Side-chain choices in an antibody Fv against a bacterial response regulator

The target was a bacterial response regulator with this sequence: MAMPLLVSVVDDDESVRESLPDLLKEFGFAVQAFSSAKEFLASGDVDSTRCLILDIAMPGMSGPDLQRELVQRGQPIPIIFITAHGDVTDRPRLIRLGAVECLFKPFSEAALLKALNAALLGR

The starting Fv, numbered sequentially along each chain, was: VH: EVQLVQSGAEVKKPGESLKISCKGSGYTFIIYIMGWVRQMPGKGLEWMGIIFLYNSKIRYSPSFQGQVTISADKSITTAYLQWSSLKASDTAMYYCARLFGILSDEDRGLWGQGTLVTVSS VL: DIVMTQTPLSSPVTLGQPASISCRSSQSLGSELFGNPLSWLQQRPGQPPRLLIYEVSNRASGVPDRFSGSGAGTDFTLKISRVEAEDVGVYYCMQDSVASITFGGGTKVEIK

This is the structural model for those sequences.
Amino acid sequence: MAMPLLVSVVDDDESVRESLPDLLKEFGFAVQAFSSAKEFLASGDVDSTRCLILDIAMPGMSGPDLQRELVQRGQPIPIIFITAHGDVTDRPRLIRLGAVECLFKPFSEAALLKALNAALLGR
Amino acid sequence: EVQLVQSGAEVKKPGESLKISCKGSGYTFIIYIMGWVRQMPGKGLEWMGIIFLYNSKIRYSPSFQGQVTISADKSITTAYLQWSSLKASDTAMYYCARLFGILSDEDRGLWGQGTLVTVSS
Amino acid sequence: DIVMTQTPLSSPVTLGQPASISCRSSQSLGSELFGNPLSWLQQRPGQPPRLLIYEVSNRASGVPDRFSGSGAGTDFTLKISRVEAEDVGVYYCMQDSVASITFGGGTKVEIK
Repeated sequence: MAMPLLVSVVDDDESVRESLPDLLKEFGFAVQAFSSAKEFLASGDVDSTRCLILDIAMPGMSGPDLQRELVQRGQPIPIIFITAHGDVTDRPRLIRLGAVECLFKPFSEAALLKALNAALLGR
Repeated sequence: EVQLVQSGAEVKKPGESLKISCKGSGYTFIIYIMGWVRQMPGKGLEWMGIIFLYNSKIRYSPSFQGQVTISADKSITTAYLQWSSLKASDTAMYYCARLFGILSDEDRGLWGQGTLVTVSS
Repeated sequence: DIVMTQTPLSSPVTLGQPASISCRSSQSLGSELFGNPLSWLQQRPGQPPRLLIYEVSNRASGVPDRFSGSGAGTDFTLKISRVEAEDVGVYYCMQDSVASITFGGGTKVEIK
């Protein structure tokens, strides 16, 4: 690998933003983490993001809202949703909009890596 | 059939090089982590290192860093474990595995049959 | 590195009787985000290891329900409710986090 691919993390939960980037770096990715969908959209990182790990339930713009926004902008980024048990409401719709996978917290490190590899290999 | 098939047993002398292989079949090879595990005669299991097949990043156990080389050839779905100069203390059984099992039950716990390496004068 | 300590080293058991294997980690295992990466492996004589239990208490596919796992923090247990002849072998606990991969020393289960 010549250069690490950028994975962006969007989750309003500080514990996710503190622990998930370290794991992604161990997997060999470059990582940027954001506390809200709007922060991500305002960043310079949207066009360079190769995969987006995205919380479903966030204040303001939700994960699915961000997915729809990216589709509307013509910026389809492979998305892996993460969610607490009981938050998942519309998995088939999220998949049709381009989500690669939905993972329930807690999820294994291996489950995340498999989803990331699937997102990056088929795209 | 989903399986890991390792190369055959080896008898070597100290100072010789060796490269053993582990071929995966029946699944999408490059989306998994492949690991190597040593089992010395009469002893337990020791992880040696893992390779992230997607990007070829390798993470060695501290005990094995600099002692072996882990690699893969994605085009033939094969992982490798390699020594540049064998020692008698390298005599052991070596397993490859999809160690992290990774998602569901069906993804977990796939091990090769093992490769016995004997190093003696 | 996290150290995994198993007891007993050897567990001779009469057929049909229970067996219990303990595993203690040097640090608490578990994470709210990633769960608890504690697994149990079985290695029958002359065979490669086989996954029995993952994430503390989940049986792998094809594993009989006489095998059960439990525990939290630093203390974990594998139980075999009724030992059968095919259960002879060595059992290992394992932490399989990508950041830290370690095995316990093994517990030999044998029929007396």

All structures and binding outcomes described here were computational predictions, and none was measured.

The first variant, heavy-chain F29S in CDR-H1, was predicted to improve binding over the start and became the incumbent. Phe29 had made no consistent contact, whereas serine hydrogen-bonded to target Asn117. Next door, heavy-chain Ile30 gained a backbone hydrogen bond to the same asparagine and a contact with target Leu120, and heavy-chain Ile31 reached target Leu116. Heavy-chain Asn55 lost its hydrogen bond to the backbone of target Phe27. Removing the ring may have let CDR-H1 settle against the target helix.

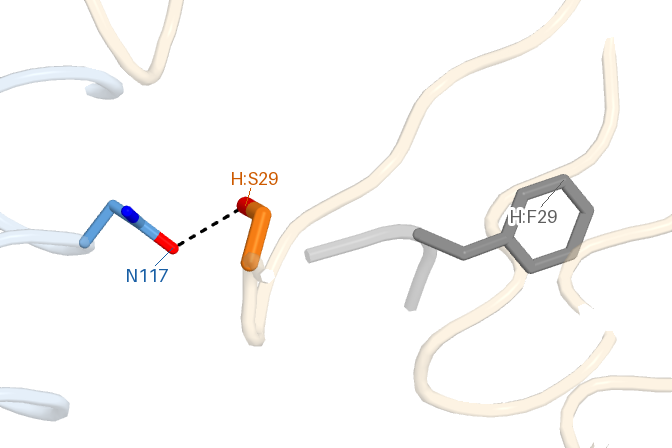
Heavy-chain F29S is shown near target Asn117, with the old binder laid onto the new pose, the old side chain gray, the new one orange and the target residue blue. Only one of the repeated predictions is pictured each time, with dashes for its possible hydrogen bonds; some don't hold up in repeat predictions, and the text doesn't count them.

Light-chain S97Y in CDR-L3 was predicted to impair binding and was dropped. Serine had hydrogen-bonded to target Glu109, while tyrosine only rested against it. A carboxylate is generally better served by a well-placed hydroxyl than by a ring, and the longer side chain probably carried its hydroxyl out of position.

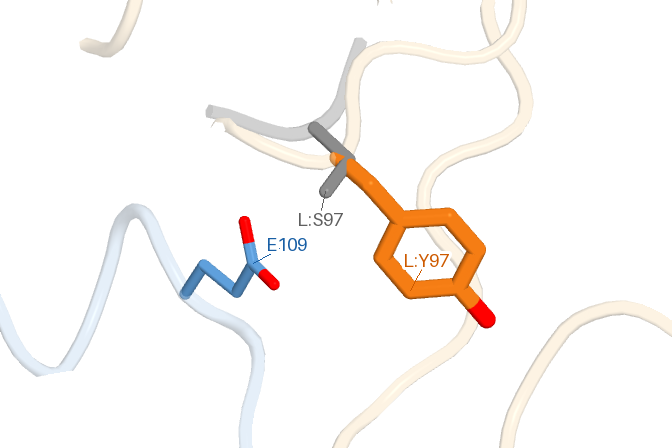
Light-chain S97Y is shown beside target Glu109.

Heavy-chain D105I in CDR-H3 left predicted binding about the same, so aspartate stayed. Neither residue held a stable contact with the target in this background, which may explain why exchanging a charge for a hydrocarbon mattered so little.

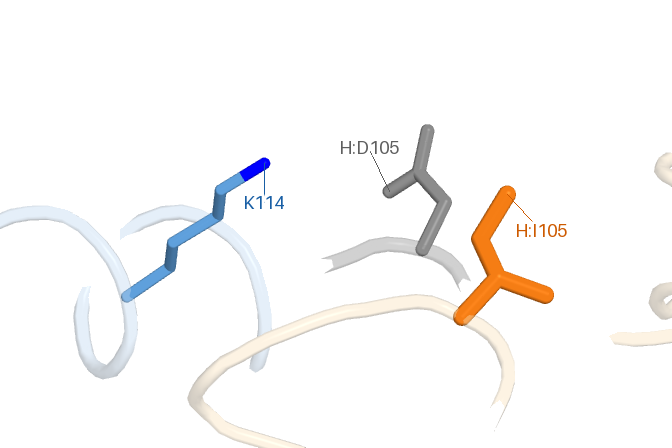
Heavy-chain D105I is shown with target Lys114.

The heavy-chain S29R variant scored level with the incumbent and was not kept. Arginine gave up the hydrogen bond to target Asn117 and lay against target Leu121, while heavy-chain Ile31 lost contact with target Leu116. The serine hydrogen bond therefore seemed replaceable. Since both a small and a long polar residue served here, the earlier gain may have come mainly from removing phenylalanine.

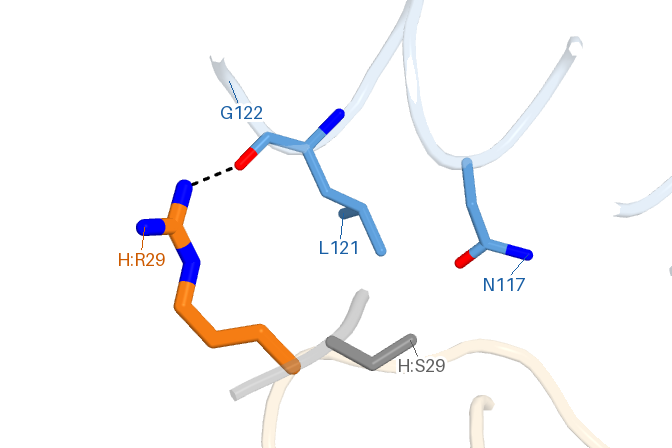
Heavy-chain S29R is shown with target Asn117, Leu121 and Gly122.

With heavy-chain I102G in CDR-H3, predicted binding was stronger, and this variant became the incumbent. Isoleucine had pressed against target Asn117, whereas glycine only grazed that residue and target Lys114. However, neighboring heavy-chain Leu103 gained contacts with target Asn117 and Ala118, and heavy-chain Ser29 now packed against Asn117, although heavy-chain Ile31 lost target Leu116. The space or backbone freedom supplied by glycine plausibly let the surrounding residues fit the helix better.

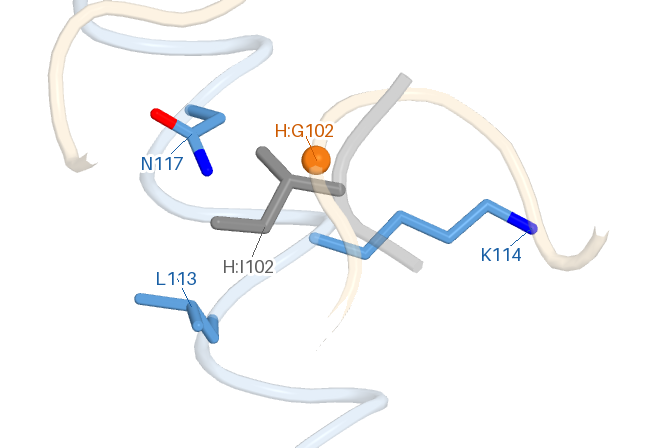
Heavy-chain I102G is shown with target Leu113, Lys114 and Asn117.

Heavy-chain N55P in CDR-H2 was predicted to diminish binding and was set aside. Asparagine had only brushed target Gly28, while proline packed against target Gly28 and Phe29. Heavy-chain Tyr32 also reached target Asn117, but heavy-chain Ser29 lost its packing there, and heavy-chain Ile30 lost both its backbone hydrogen bond to Asn117 and its contact with target Leu120. Proline restricts the backbone, and its local gains apparently did not repay the disturbance to CDR-H1.

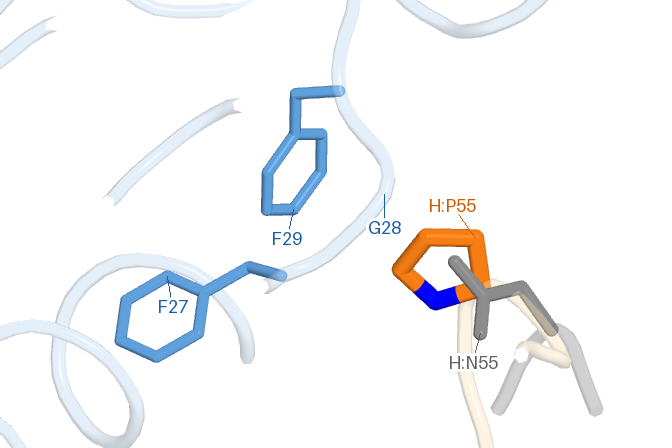
Heavy-chain N55P is shown with target Phe27, Gly28 and Phe29, with the old binder laid onto the new pose.

Heavy-chain F52I in CDR-H2 made no appreciable difference to predicted binding, and phenylalanine was retained. The ring had covered target Glu26 and Phe27, whereas isoleucine kept only Phe27. Heavy-chain Leu103 also lost target Ala118. An aliphatic side chain seemed an adequate partner for the target's aromatic ring.

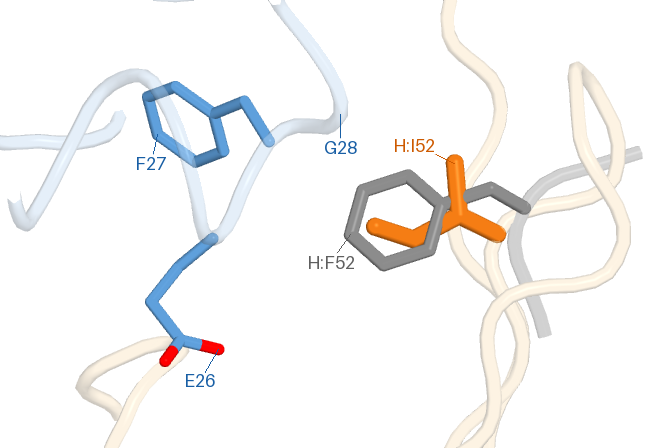
Heavy-chain F52I is shown with target Glu26, Phe27 and Gly28.

A variant combining heavy-chain I30V and R59K with light-chain A99F was predicted to bind more tightly, and all three mutations entered the incumbent. Heavy-chain Val30 preserved the backbone hydrogen bond to target Asn117 and the packing against target Leu120 and Leu121. In CDR-H2, Lys59 preserved the salt bridge to target Glu26. In CDR-L3, where alanine had made no lasting contact, Phe99 lay against target Asp22, Leu23 and Glu26. Heavy-chain Phe100 also gained contacts with target Glu109 and Ala110. The added packing offered a plausible explanation, but no mutation could be credited separately because they arrived together.

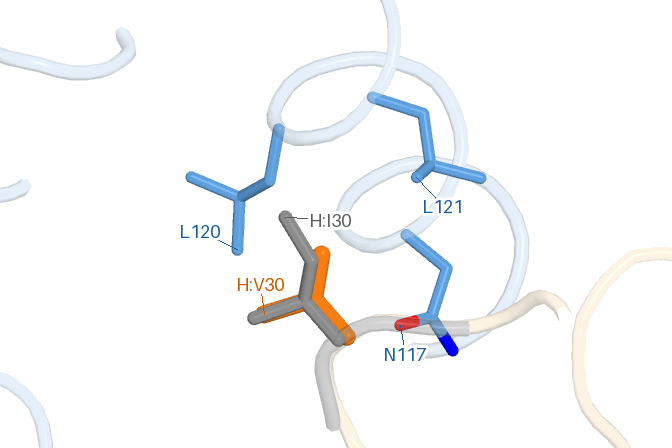
Heavy-chain I30V is shown with target Asn117, Leu120 and Leu121.

The reversal heavy-chain V30I scored about even with the incumbent, so valine remained. Both residues made the backbone hydrogen bond to target Asn117 and touched target Leu120 and Leu121. One extra carbon seemed unimportant on this hydrophobic patch, suggesting that position 30 had contributed little to the preceding gain.

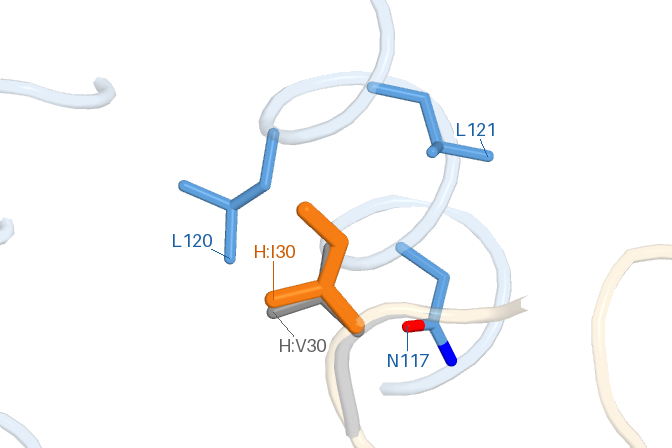
Heavy-chain V30I is shown with target Asn117, Leu120 and Leu121.

When heavy-chain I33V and Y54K were combined with light-chain F34V, predicted binding was weaker, and the incumbent stood. Heavy-chain position 33 stayed at the fringe of target Leu113. Heavy-chain Tyr54 had packed against target Leu5, but lysine only skimmed target Asn117, Leu120 and Leu121. In CDR-L1, Phe34 had nestled among target Ser19, Leu20, Leu23 and Phe107, while valine made only glancing contacts. The Fv shifted, bringing heavy-chain Tyr32 onto target Leu113, Lys114 and Asn117, while heavy-chain Ser29 and Val30 lost their hold on Asn117. Removing two aromatic rings from largely hydrophobic sites was a likely cause, though the individual effects were unresolved.

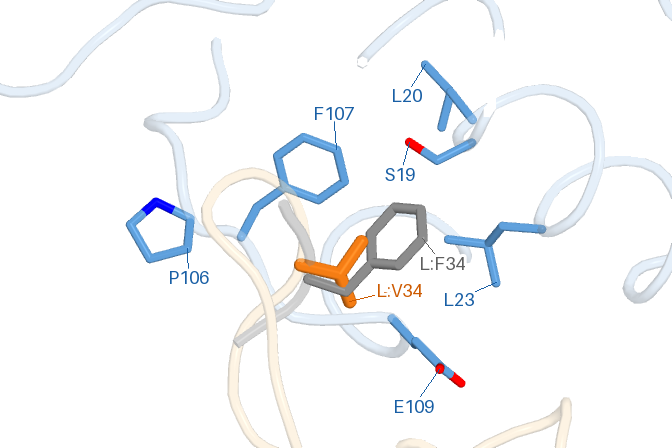
Light-chain F34V is shown with target Ser19, Leu20, Leu23, Pro106, Phe107 and Glu109.

Heavy-chain F52I, tried on the newer incumbent, again left predicted binding essentially unchanged and was not adopted. Isoleucine kept target Phe27 and lost Glu26. Heavy-chain Tyr54 gained a hydrogen bond to the backbone of target Leu5, while heavy-chain Lys57 lost one to the backbone of target Glu26, and heavy-chain Ile31 lost packing against target Asn117 and Leu120. The tolerance for isoleucine thus held in both backgrounds.

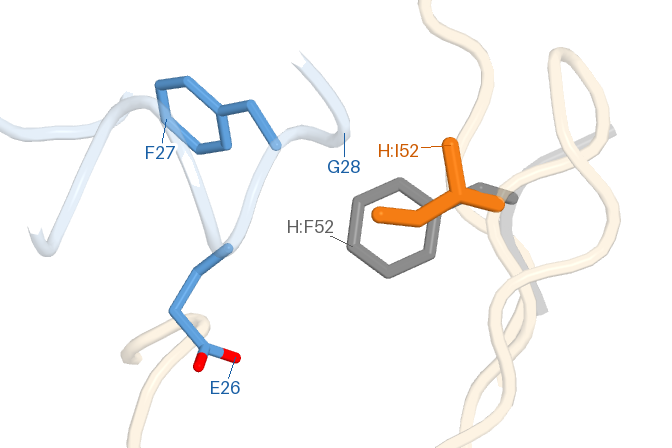
Heavy-chain F52I is shown beside target Glu26, Phe27 and Gly28.

Together, heavy-chain F52N, K59Q and D105S scored below the incumbent and were discarded. Asn52 replaced the ring's packing with hydrogen bonds to the backbone of target Glu26 and Phe27. Gln59 gave up the salt bridge to target Glu26, and Ser105 gave up one that Asp105 had by now formed with target Lys114. Heavy-chain Ser29 and Ile31 also lost packing against target Asn117. The new hydrogen bonds probably could not offset the loss of charge pairing and hydrophobic burial, but the cost could not be assigned to one mutation.

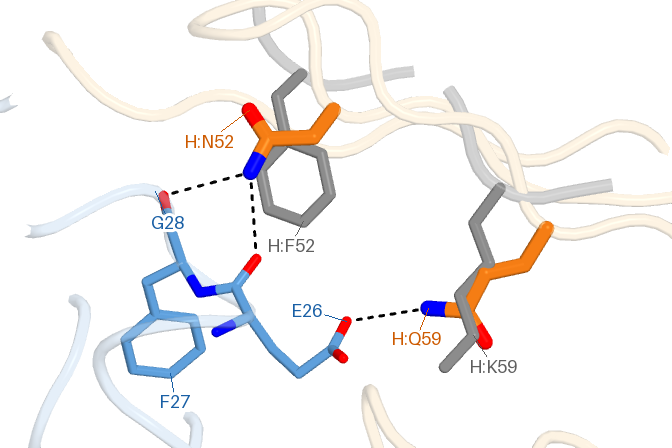
Heavy-chain F52N and K59Q are shown with target Glu26, Phe27 and Gly28.

The heavy-chain G102T variant was predicted to bind about as tightly as the incumbent, and glycine stayed. Where glycine had made only faint contact, threonine formed a backbone hydrogen bond to target Asn117. Heavy-chain Val30 exchanged its own hydrogen bond to that residue for packing and lost target Leu120, while heavy-chain Ile33 gained target Leu113. These changes appeared to cancel. Threonine is smaller and more polar than isoleucine, which may explain why it was tolerated.

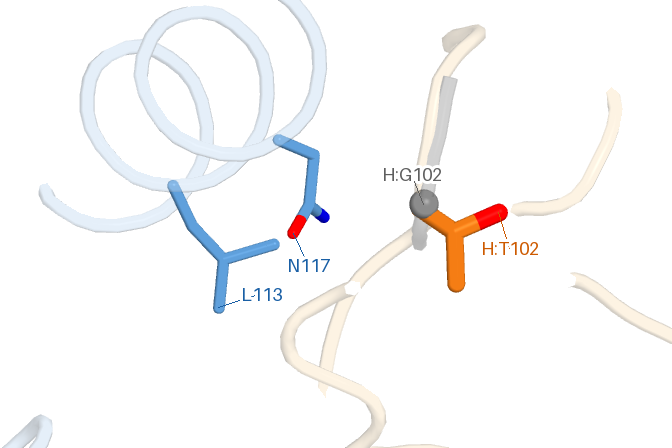
Heavy-chain G102T is shown with target Leu113 and Asn117.

Combining heavy-chain V30I, Y54W and K59R had little effect on predicted binding, and none was carried forward. Ile30 and Arg59 reproduced the contacts of valine and lysine. Tryptophan kept tyrosine's contact with target Leu5, extended onto target Gly28 and Phe29, and hydrogen-bonded to the backbone of target Phe27. The contacts did not explain why this broader footprint brought no gain.

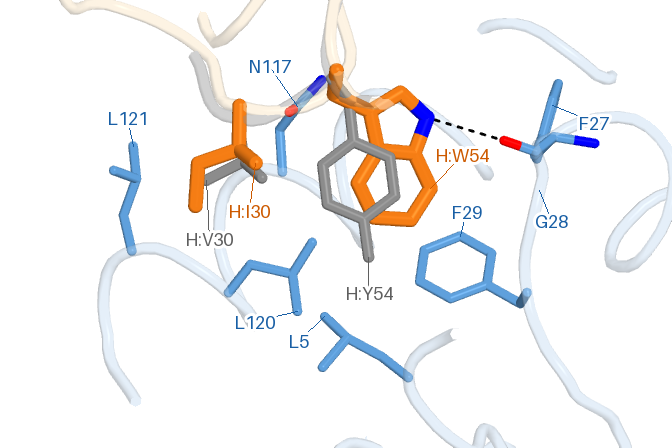
Heavy-chain V30I and Y54W are shown with target Leu5, Phe27, Gly28, Phe29, Asn117, Leu120 and Leu121.

Light-chain N36D in CDR-L1 scored on a par with the incumbent and was not retained. Neither residue engaged the target consistently, so the added charge presumably lay too far away to matter.

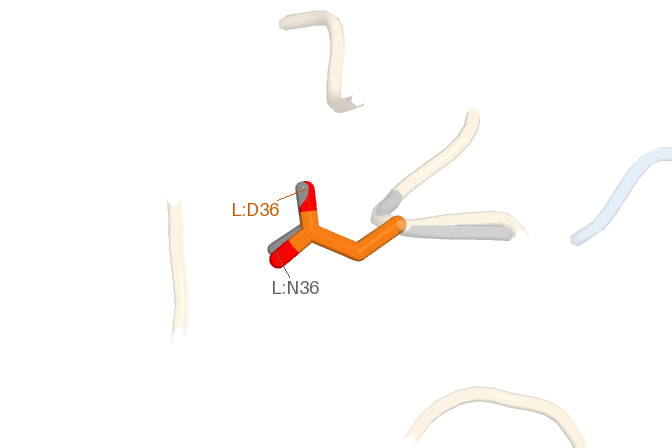
Light-chain N36D is shown with no target residue close enough to be drawn.

The best design overall carried heavy-chain F29S, I30V, R59K and I102G with light-chain A99F. It was predicted to bind far more tightly than the start, and its interface was modelled with confidence. Its sequence was: VH: EVQLVQSGAEVKKPGESLKISCKGSGYTSVIYIMGWVRQMPGKGLEWMGIIFLYNSKIKYSPSFQGQVTISADKSITTAYLQWSSLKASDTAMYYCARLFGGLSDEDRGLWGQGTLVTVSS VL: DIVMTQTPLSSPVTLGQPASISCRSSQSLGSELFGNPLSWLQQRPGQPPRLLIYEVSNRASGVPDRFSGSGAGTDFTLKISRVEAEDVGVYYCMQDSVFSITFGGGTKVEIK

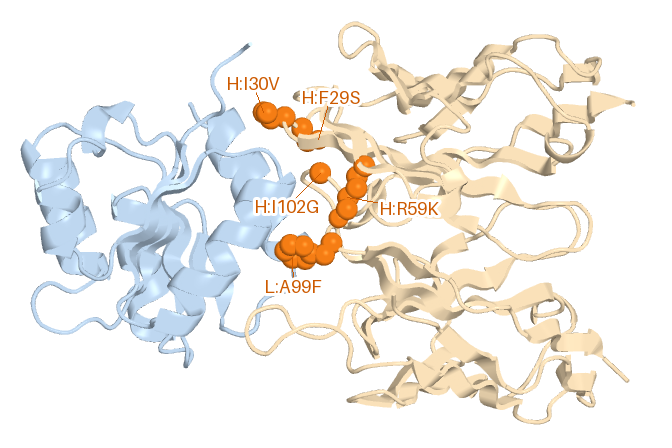
The whole final complex is shown with the target pale blue, the binder pale orange and the side chains that differ from the start as orange spheres.

Along the target helix bearing Asn117, Leu120 and Leu121, the predictions favored aliphatic residues at heavy-chain positions 30, 31 and 103, with the backbone of the first two hydrogen-bonding to Asn117. Valine and isoleucine served equally at position 30. Beside these, serine or arginine was preferable to phenylalanine at heavy-chain 29, and glycine or threonine to isoleucine at heavy-chain 102.

Around target Glu26 and Phe27, the favored designs had a hydrophobic residue at heavy-chain 52, an aromatic one at 54, and positive charges at 57 and 59. On the light chain, they placed Leu33 and Phe34 against target Leu20 and Phe107, Val98 and Phe99 against the helix bearing target Glu26, and the small hydroxyl side chain of Ser97 at target Glu109. Heavy-chain Phe100 added packing, and heavy-chain Asp105 paired with target Lys114, although it had been replaceable earlier.

The predictions argued against tyrosine at light-chain 97, proline at heavy-chain 55, and combinations that stripped away aromatic packing or salt bridges. They favored side chains that fitted their own site while letting the neighboring loops stay seated on the target.